# Designing an antibody Fv against Cas2

Target, the CRISPR-associated endoribonuclease Cas2: MFVLVTYDVNITSPLGQNRLRQVAKTCLNYGKRVQNSVFECVLTEAQFVLLKDKLSEIISQSDDSICFYKLGNNWKRHVERIGKDTSVDVTDVLIL

Starting antibody, numbered sequentially along each chain: VH: EVQLVESGGDLVKPGGSLKLSCAASRFTIRSYAMSWVRQTPDKRLEWVATIISTSYGTYYPDSVKGRFTISRDNAKNTLYLQMSSLRSEDTAMYYCARNDGVAMDYWGQGTSVTVSS VL: DVVMTQTPLSLPVSLGDQASISCRSSQSLQNPYGVNFLHWYLQKPGQSPKVLMYKASNRASGVSDRFSGSGSGTDFTLKISRVEAEDLGVYFCSQSLDVQVTFGAGTKLELK

In silico complex, binder last:
């Protein structure tokens, strides 16, 4: 299944930067980073369950927000990009 | 450093039962898949069970399905393998392993199970 | 089931040699984003297995840069640039494409 993961985190602190690094590392096991805190993943059902539990432990329940958008088979036709292509395979924070 | 310590291995007769335990320390098993892997006398590795971190998903190969049950107690930070209807081919060193969604990144020292008349 | 085939099964070496171990899978281990679910484990004598490489080419924490992994899809290689005594043992490749995990038969790296 295709899943878009979006992560809202404040990276002006080292703690937020570290959480984003860990979220990126986890998501990159199954996909690619398309923006600083946006990831495209391909997952089996078991992998998706594990991903959700892992990310739930990493994020700050009080300060962060994470969303999982389960995408259909033809989702790429509904994505448009303007500006720089930021699709990269890294686990670090890109805008430090 | 992550530690996994298996216990409960024993000599049992065919048709017998045995429950293995794996105590985890320096991490919490809640957000990891946990697995059992056995090493048979010929030194081959065979995966025997996985429990997904939410505990509603358990998985087994056909060789042990219906005879083995993986479970965990997150409050005790402990993984279990209940084995029943044991056969001589179940003779192995049983390892507990942490599964990070990619690889088994930490393994215990193993506990020995011998099934013999 | 995904069958993993390792070659050679025994690899005698002298210290300082370069070593190369092959692993082949019966089906592609690569997902649509190019991630290869192929891992390497080292079991030193008298010890349990320990993760050496994950996702084909990534070294586990504390693993020397003398180890390198390559390959994709169905064909993978582990290389050791200069064999040291602590590298001796049995190397297993493994796949984790889904929940079912399978292992190669192992390659014993041993002194001549």
């Amino acid at each position: 299944m295709f899943v878009l993961v979006t992560y809202d985190v404040n990276i002006t602190s080292p703690l937020g930067q570290n959480r984003l690094r860990q979220v990126a590392k986890t998501c990159l096991n199954y996909g690619k980073r398309v923006q600083n805190s946006v990831f495209e993943c391909v997952l089996t059902e078991a992998q998706f369950v594990l991903l959700k539990d892992k990310l739930s432990e990493i994020i700050s329940q009080s300060d962060d927000s994470i969303c999982f958008y389960k995408l259909g088979n033809n989702w790429k036709r509904h994505v448009e990009r303007i500006g720089k292509d930021t699709s990269v395979d890294v686990t670090d924070v890109l805008i430090l | 450093e992550v530690q996994l310590v298996e216990s409960g291995g024993d000599l049992v007769k065919p048709g017998g039962s045995l429950k293995l335990s794996c105590a985890a320390s320096r991490f919490t098993i809640r957000s990891y898949a946990m697995s059992w892997v056995r090493q048979t006398p010929d030194k081959r590795l065979e995966w025997v069970a996985t429990i997904i971190s939410t505990s509603y998903g358990t998985y087994y190969p056909d060789s042990v399905k219906g005879r083995f049950t993986i479970s965990r107690d997150n409050a005790k930070n402990t993984l279990y393998l209940q084995m029943s209807s044991l056969r001589s081919e179940d003779t192995a060193m049983y390892y507990c392993a942490r599964n990070d969604g990619v690889a088994m990144d930490y393994w215990g020292q193993g506990t020995s199970v011998t099934v013999s008349s | 089931d995904v069958v993993m085939t390792q070659t050679p099964l025994s690899l005698p070496v002298s210290l300082g040699d370069q070593a190369s171990i092959s692993c082949r899978s019966s089906q592609s281990l690569q997902n649509p984003y190019g991630v290869n679910f192929l891992h390497w484990y080292l079991q030193k004598p008298g010890q349990s297995p320990k993760v050496l490489m994950y996702k084909a080419s990534n070294r586990a924490s504390g693993v020397s840069d003398r180890f390198s992994g390559s390959g994709s899809g169905t064909d993978f290689t582990l290389k050791i640039s200069r064999v040291e005594a602590e590298d001796l043992g049995v190397y297993f490749c493994s796949q984790s494409l889904d929940v079912q995990v399978t292992f190669g038969a192992g390659t014993k790296l041993e002194l001549k």

However believable, the structures and binding effects described here are computed, not measured.

## The heavy-chain loops and light CDR-L1

Heavy Ser53 hydrogen-bonds to target Asp53, and heavy Tyr59 rests against target Ala46. What does heavy S53I + Y59F do?

Prediction: The variant binds much more weakly and has no reliable pose. Both replacements remove a hydroxyl, and losing the bond to target Asp53 may contribute.

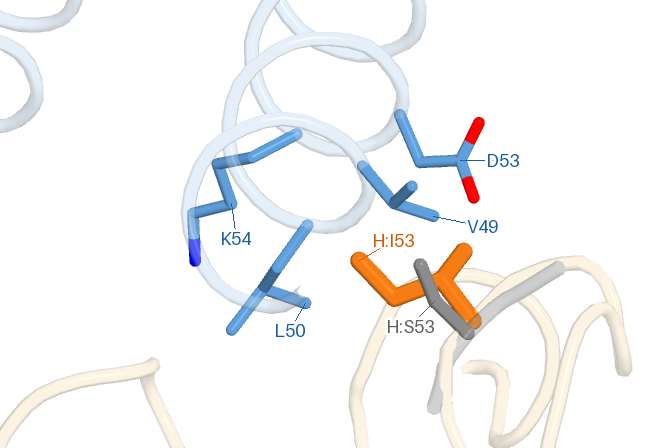
Heavy S53I overlaid on the baseline pose, with the old side chain gray, the new one orange and target Val49, Leu50, Asp53 and Lys54 blue. Each close-up shows one of several predicted models, with close polar atoms joined by dashes; the text goes by what most predictions agree on, which may be fewer bonds.

The backbone of heavy Gly101 bonds to target Tyr30, while light Val35 touches target Asn29. How does heavy G101D + light V35I fare?

Prediction: The pair is harmful. Heavy Asp101 meets target Lys54, and light Ile35 spans target Asn29 to Gly31, but these contacts may not repay the lost backbone bond.

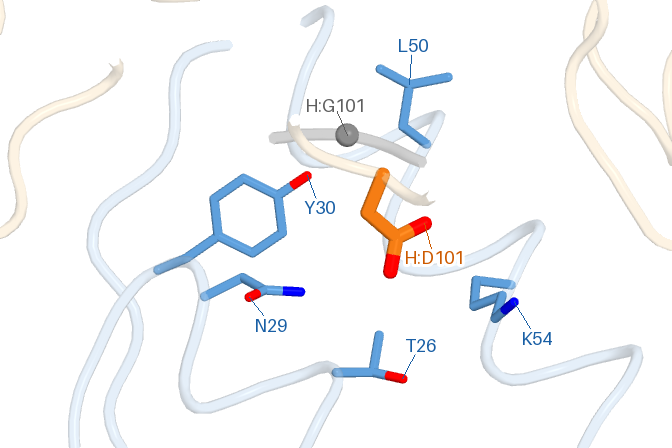
Heavy G101D with target Asn29, Tyr30 and Lys54.

Light Tyr33 lies across the target's strands and bonds to target Glu40. What if it changes along with the residues touching target Asp53 and Asn29, in heavy S53N + light Y33W + light V35T?

Prediction: This is highly damaging, and no dependable complex emerges. Tryptophan, bulkier and lacking tyrosine's hydroxyl, may fit the strands poorly.

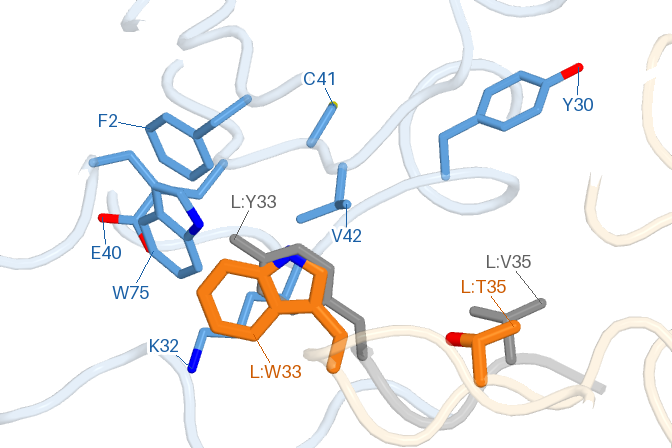
Light Y33W + V35T with target Tyr30, Glu40 and Val42.

Heavy Ile52 touches target Val49, while heavy Ser53 and Gly101 bond to target Asp53 and Tyr30, respectively. What follows from heavy I52S + S53N + G101D?

Prediction: Binding strengthens greatly, and this variant replaces the starting antibody as the baseline. Heavy Ser52, Thr54 and the backbone of heavy Asn53 all bond to target Asp53. Heavy Asp101 bonds to target Asn29 and forms a salt bridge with target Lys54. The small serine plausibly lets the loop gather hydrogen-bond donors around the target's carboxylate. The other two replacements appeared in weaker variants, so context seems to matter.

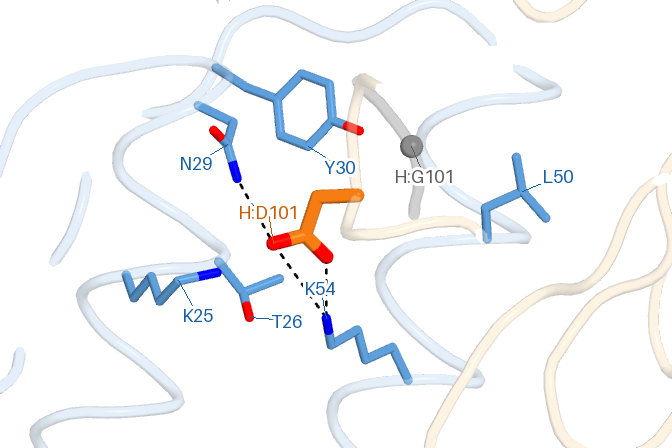
Heavy G101D with target Thr26, Asn29 and Lys54.

## Around heavy CDR-H2

Heavy Thr54 now holds target Asp53 through both backbone and side chain, and heavy Gly57 grazes target Val49. What comes of heavy T54N + G57Q?

Prediction: Binding weakens sharply. Heavy Gln57 reaches target Val49 and heavy Asn54 keeps a bond to target Asp53, but the backbone bonds from heavy positions 53 and 54 disappear, suggesting a disturbed loop.

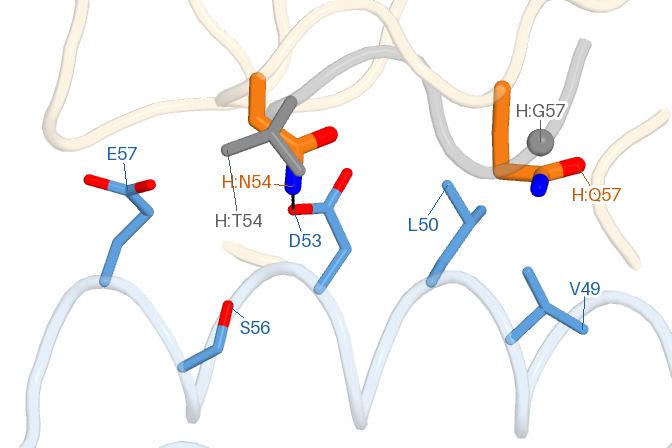
Heavy T54N + G57Q with target Val49, Asp53 and Glu57.

Heavy Ser52 bonds to target Asp53, heavy Tyr56 covers target Val49 and Asp53, and light Val35 skims target Leu28 and Asn29. How does heavy S52K + heavy Y56Q + light V35Q compare?

Prediction: It is very harmful, leaving the pose uncertain. Lysine complements the target's aspartate in charge but is probably too long for serine's place.

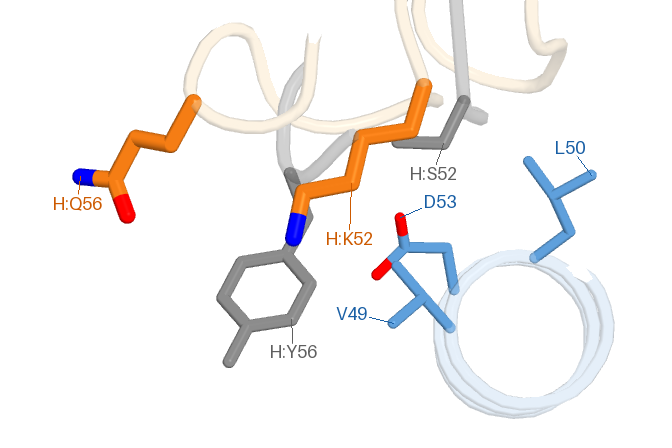
Heavy S52K + Y56Q with target Val49, Leu50 and Asp53.

Heavy Asn53 lies against target Asp53 and Lys54, and light Val99 against target Ala46. What does heavy N53K + light V99M bring?

Prediction: The antibody binds far more weakly and cannot be placed reliably. Repulsion from target Lys54 is one possible cause, and crowding by methionine another.

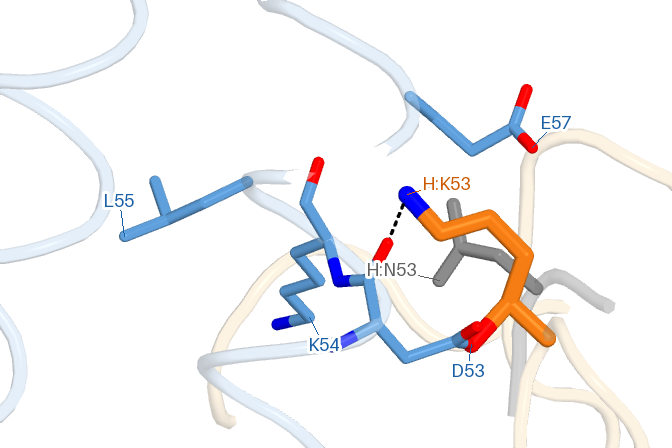
Heavy N53K with target Asp53, Lys54 and Glu57.

Heavy Asp100 forms a salt bridge with target Lys25. What if it changes together with that same asparagine, in heavy N53S + D100E?

Prediction: The pair is tolerated, with binding about unchanged, and the baseline stays. Heavy Glu100 bridges to target Lys25 and Lys54, while heavy Ser53 touches target Asp53 without the backbone bond. Gains and losses may cancel.

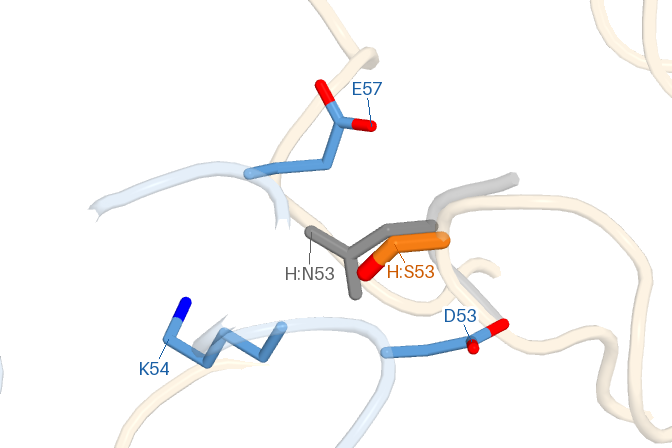
Heavy N53S with target Asp53, Lys54 and Glu57.

Heavy Tyr59 covers target Ala46, Val49 and Leu50. How does heavy S52Y + Y59D + D100E fare, altering it along with the partners of target Asp53 and Lys25?

Prediction: The combination is severely damaging, with no trustworthy pose. Heavy Glu100 was tolerated earlier, so suspicion falls on the bulky new ring or the charge facing a nonpolar patch.

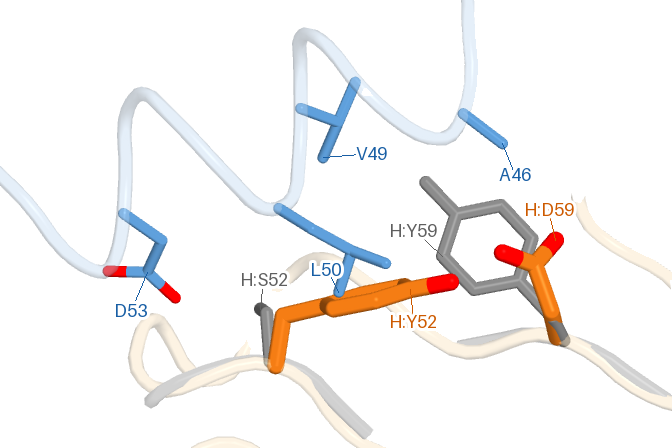
Heavy S52Y + Y59D overlaid on the baseline pose, with target Ala46, Val49, Leu50 and Asp53.

Heavy Ala33 brushes target Leu50, heavy Ser52 bonds to target Asp53, and the backbone of light Leu97 bonds to target Gln47. What about heavy A33G + heavy S52D + light L97F?

Prediction: Binding is much weaker, and the arrangement is unresolved. The new aspartate would presumably repel target Asp53.

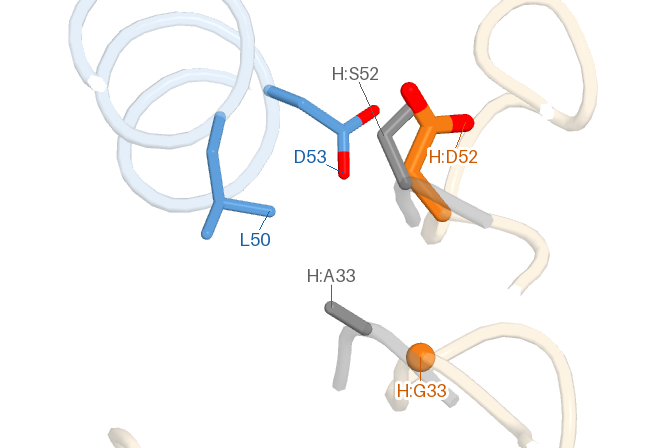
Heavy A33G + S52D with target Leu50 and Asp53.

What happens when heavy S52D + D100S replaces the serine bonded to target Asp53 and the aspartate paired with target Lys25?

Prediction: This too is very harmful and yields no clear pose. Facing carboxylates are again a likely cause, though removing the salt bridge could contribute.

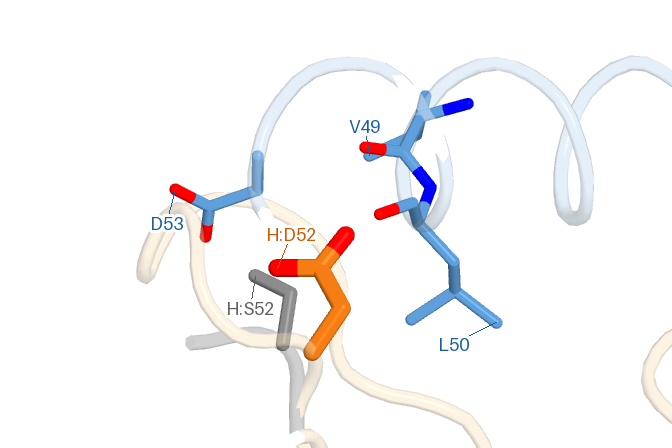
Heavy S52D overlaid on the baseline pose, with target Val49, Leu50 and Asp53.

## Both chains across the target's helices and strands

Heavy Tyr59 covers the patch around target Val49, light Tyr33 bonds to target Glu40, and light Asp98 to target Thr44. What does heavy Y59K + light Y33N + light D98Q do?

Prediction: It greatly weakens binding, and no credible complex results. Removing two aromatic rings probably sacrifices broad packing surfaces.

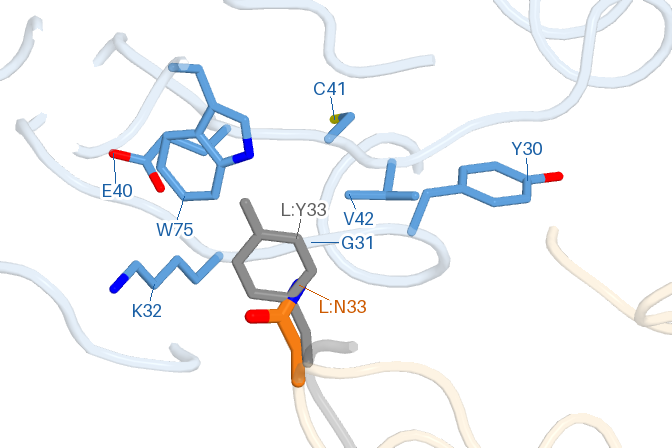
Light Y33N overlaid on the baseline pose, with target Lys32, Glu40 and Val42.

Heavy Val102 touches target Asn29 and Tyr30, and light Phe37 meets the same tyrosine. How does heavy V102S + light F37I turn out?

Prediction: The pair is damaging. Neither new residue keeps a lasting contact, and heavy Asp101 loses its bond to target Asn29. The smaller side chains apparently fall short of the helix.

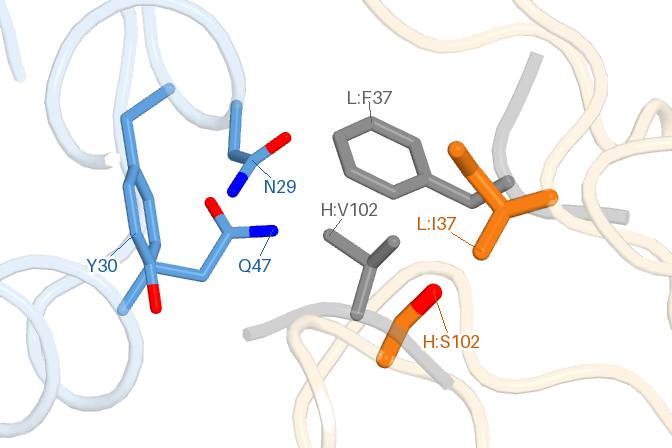
Heavy V102S + light F37I with target Asn29, Tyr30 and Gln47.

Heavy Ser52 and Asn53 bond to target Asp53, and heavy Asp100 pairs with target Lys25. Where does heavy S52I + N53S + D100E lead?

Prediction: The variant binds far more weakly. Heavy Ile52 meets target Ala46, Val49 and Leu50, and heavy Glu100 pairs with target Lys54, but heavy positions 52 to 54 lose their bonds to target Asp53. Since heavy N53S + D100E was harmless, isoleucine is implicated: its packing seemingly cannot replace the polar network.

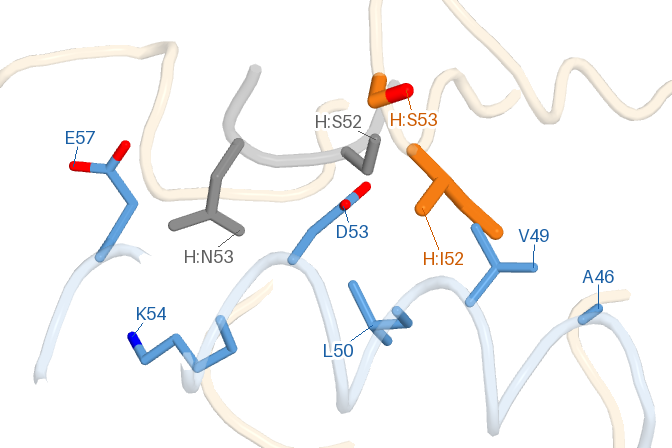
Heavy S52I + N53S with target Val49, Leu50 and Asp53.

Light Pro32 rests on target Val42, heavy Tyr59 covers the patch around target Val49, and heavy Asp100 pairs with target Lys25. What of heavy Y59N + heavy D100S + light P32E?

Prediction: These replacements are highly damaging. Light Glu32 still reaches target Val42, but heavy Asn59 only skims its patch and heavy Ser100 has no stable partner. Lost packing and charge pairing probably both matter.

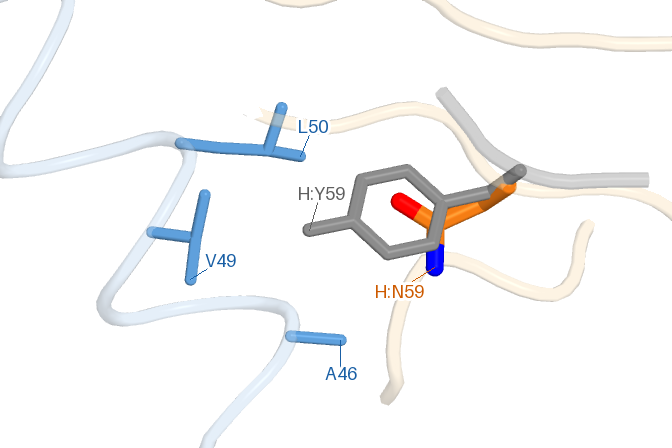
Heavy Y59N with target Ala46, Val49 and Leu50.

Heavy Thr50 grazes target Leu50, heavy Tyr56 lies on target Val49 and Asp53, and light Pro32 on target Val42. How does heavy T50W + heavy Y56L + light P32F compare?

Prediction: Binding weakens. Heavy Trp50 presses against target Leu50, heavy Leu56 adds target Lys52, and light Phe32 adds target Trp75. However, heavy Asp100 and Asp101 lose their polar links to target Lys25 and Asn29, which may outweigh the extra packing.

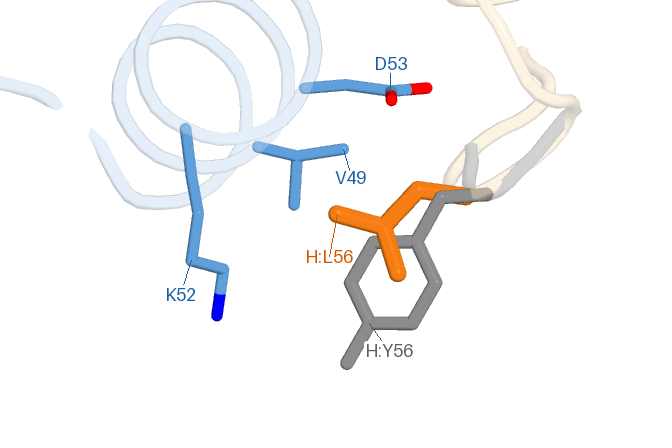
Heavy Y56L with target Val49, Lys52 and Asp53.

Light Val35 lightly contacts target Leu28 and Asn29, and light Phe37 leans on target Tyr30. What does light V35I + F37Y do?

Prediction: The variant binds more tightly and becomes the baseline. Light Ile35 takes over the contact with target Tyr30, while light Tyr37 bonds to the backbone of target Asn29. The pair seems to add a hydrogen bond while preserving packing, though neither replacement was tested alone.

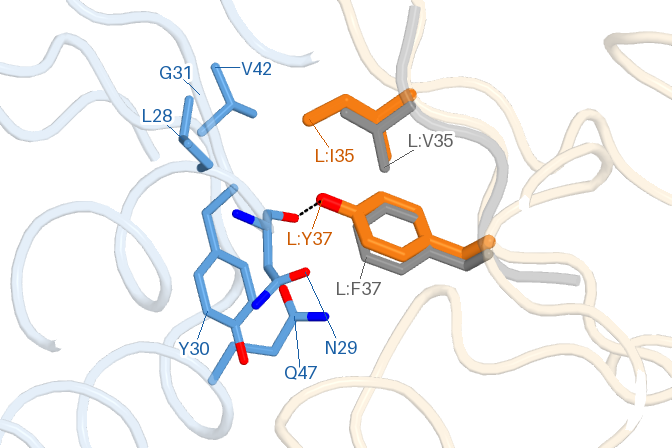
Light V35I + F37Y with target Leu28, Asn29 and Tyr30.

## The whole interface

The best design carries heavy I52S + S53N + G101D and light V35I + F37Y. Its interface is modelled with confidence, and it is predicted to bind far more tightly than the starting antibody.

Final sequence: VH: EVQLVESGGDLVKPGGSLKLSCAASRFTIRSYAMSWVRQTPDKRLEWVATISNTSYGTYYPDSVKGRFTISRDNAKNTLYLQMSSLRSEDTAMYYCARNDDVAMDYWGQGTSVTVSS VL: DVVMTQTPLSLPVSLGDQASISCRSSQSLQNPYGINYLHWYLQKPGQSPKVLMYKASNRASGVSDRFSGSGSGTDFTLKISRVEAEDLGVYFCSQSLDVQVTFGAGTKLELK

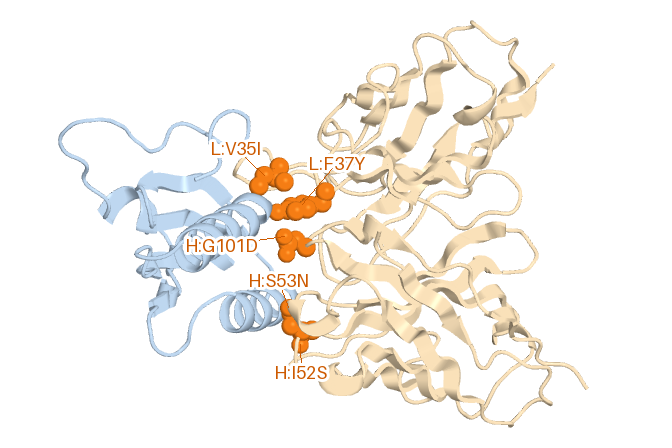
The final complex, with the target pale blue, the antibody pale orange and side chains that differ from the start as orange spheres.

The predictions favor compact polar residues around target Asp53, namely heavy Ser52, Asn53 and Thr54, together with an acid at heavy position 101 for target Lys54 and Asn29. They favor keeping the rings of heavy Tyr59, over target Ala46 and Leu50, and light Tyr33, across the strands at target Glu40. Around target Asn29 and Tyr30, they prefer nonpolar heavy Val102 and light Ile35, with light Tyr37 supplying a hydrogen bond.

They argue against bulk or charge at heavy position 52, against shrinking the side chains beside target Tyr30, and against packing gained at the expense of polar bonds. Because every variant combined replacements, most of these single-position preferences remain inferences.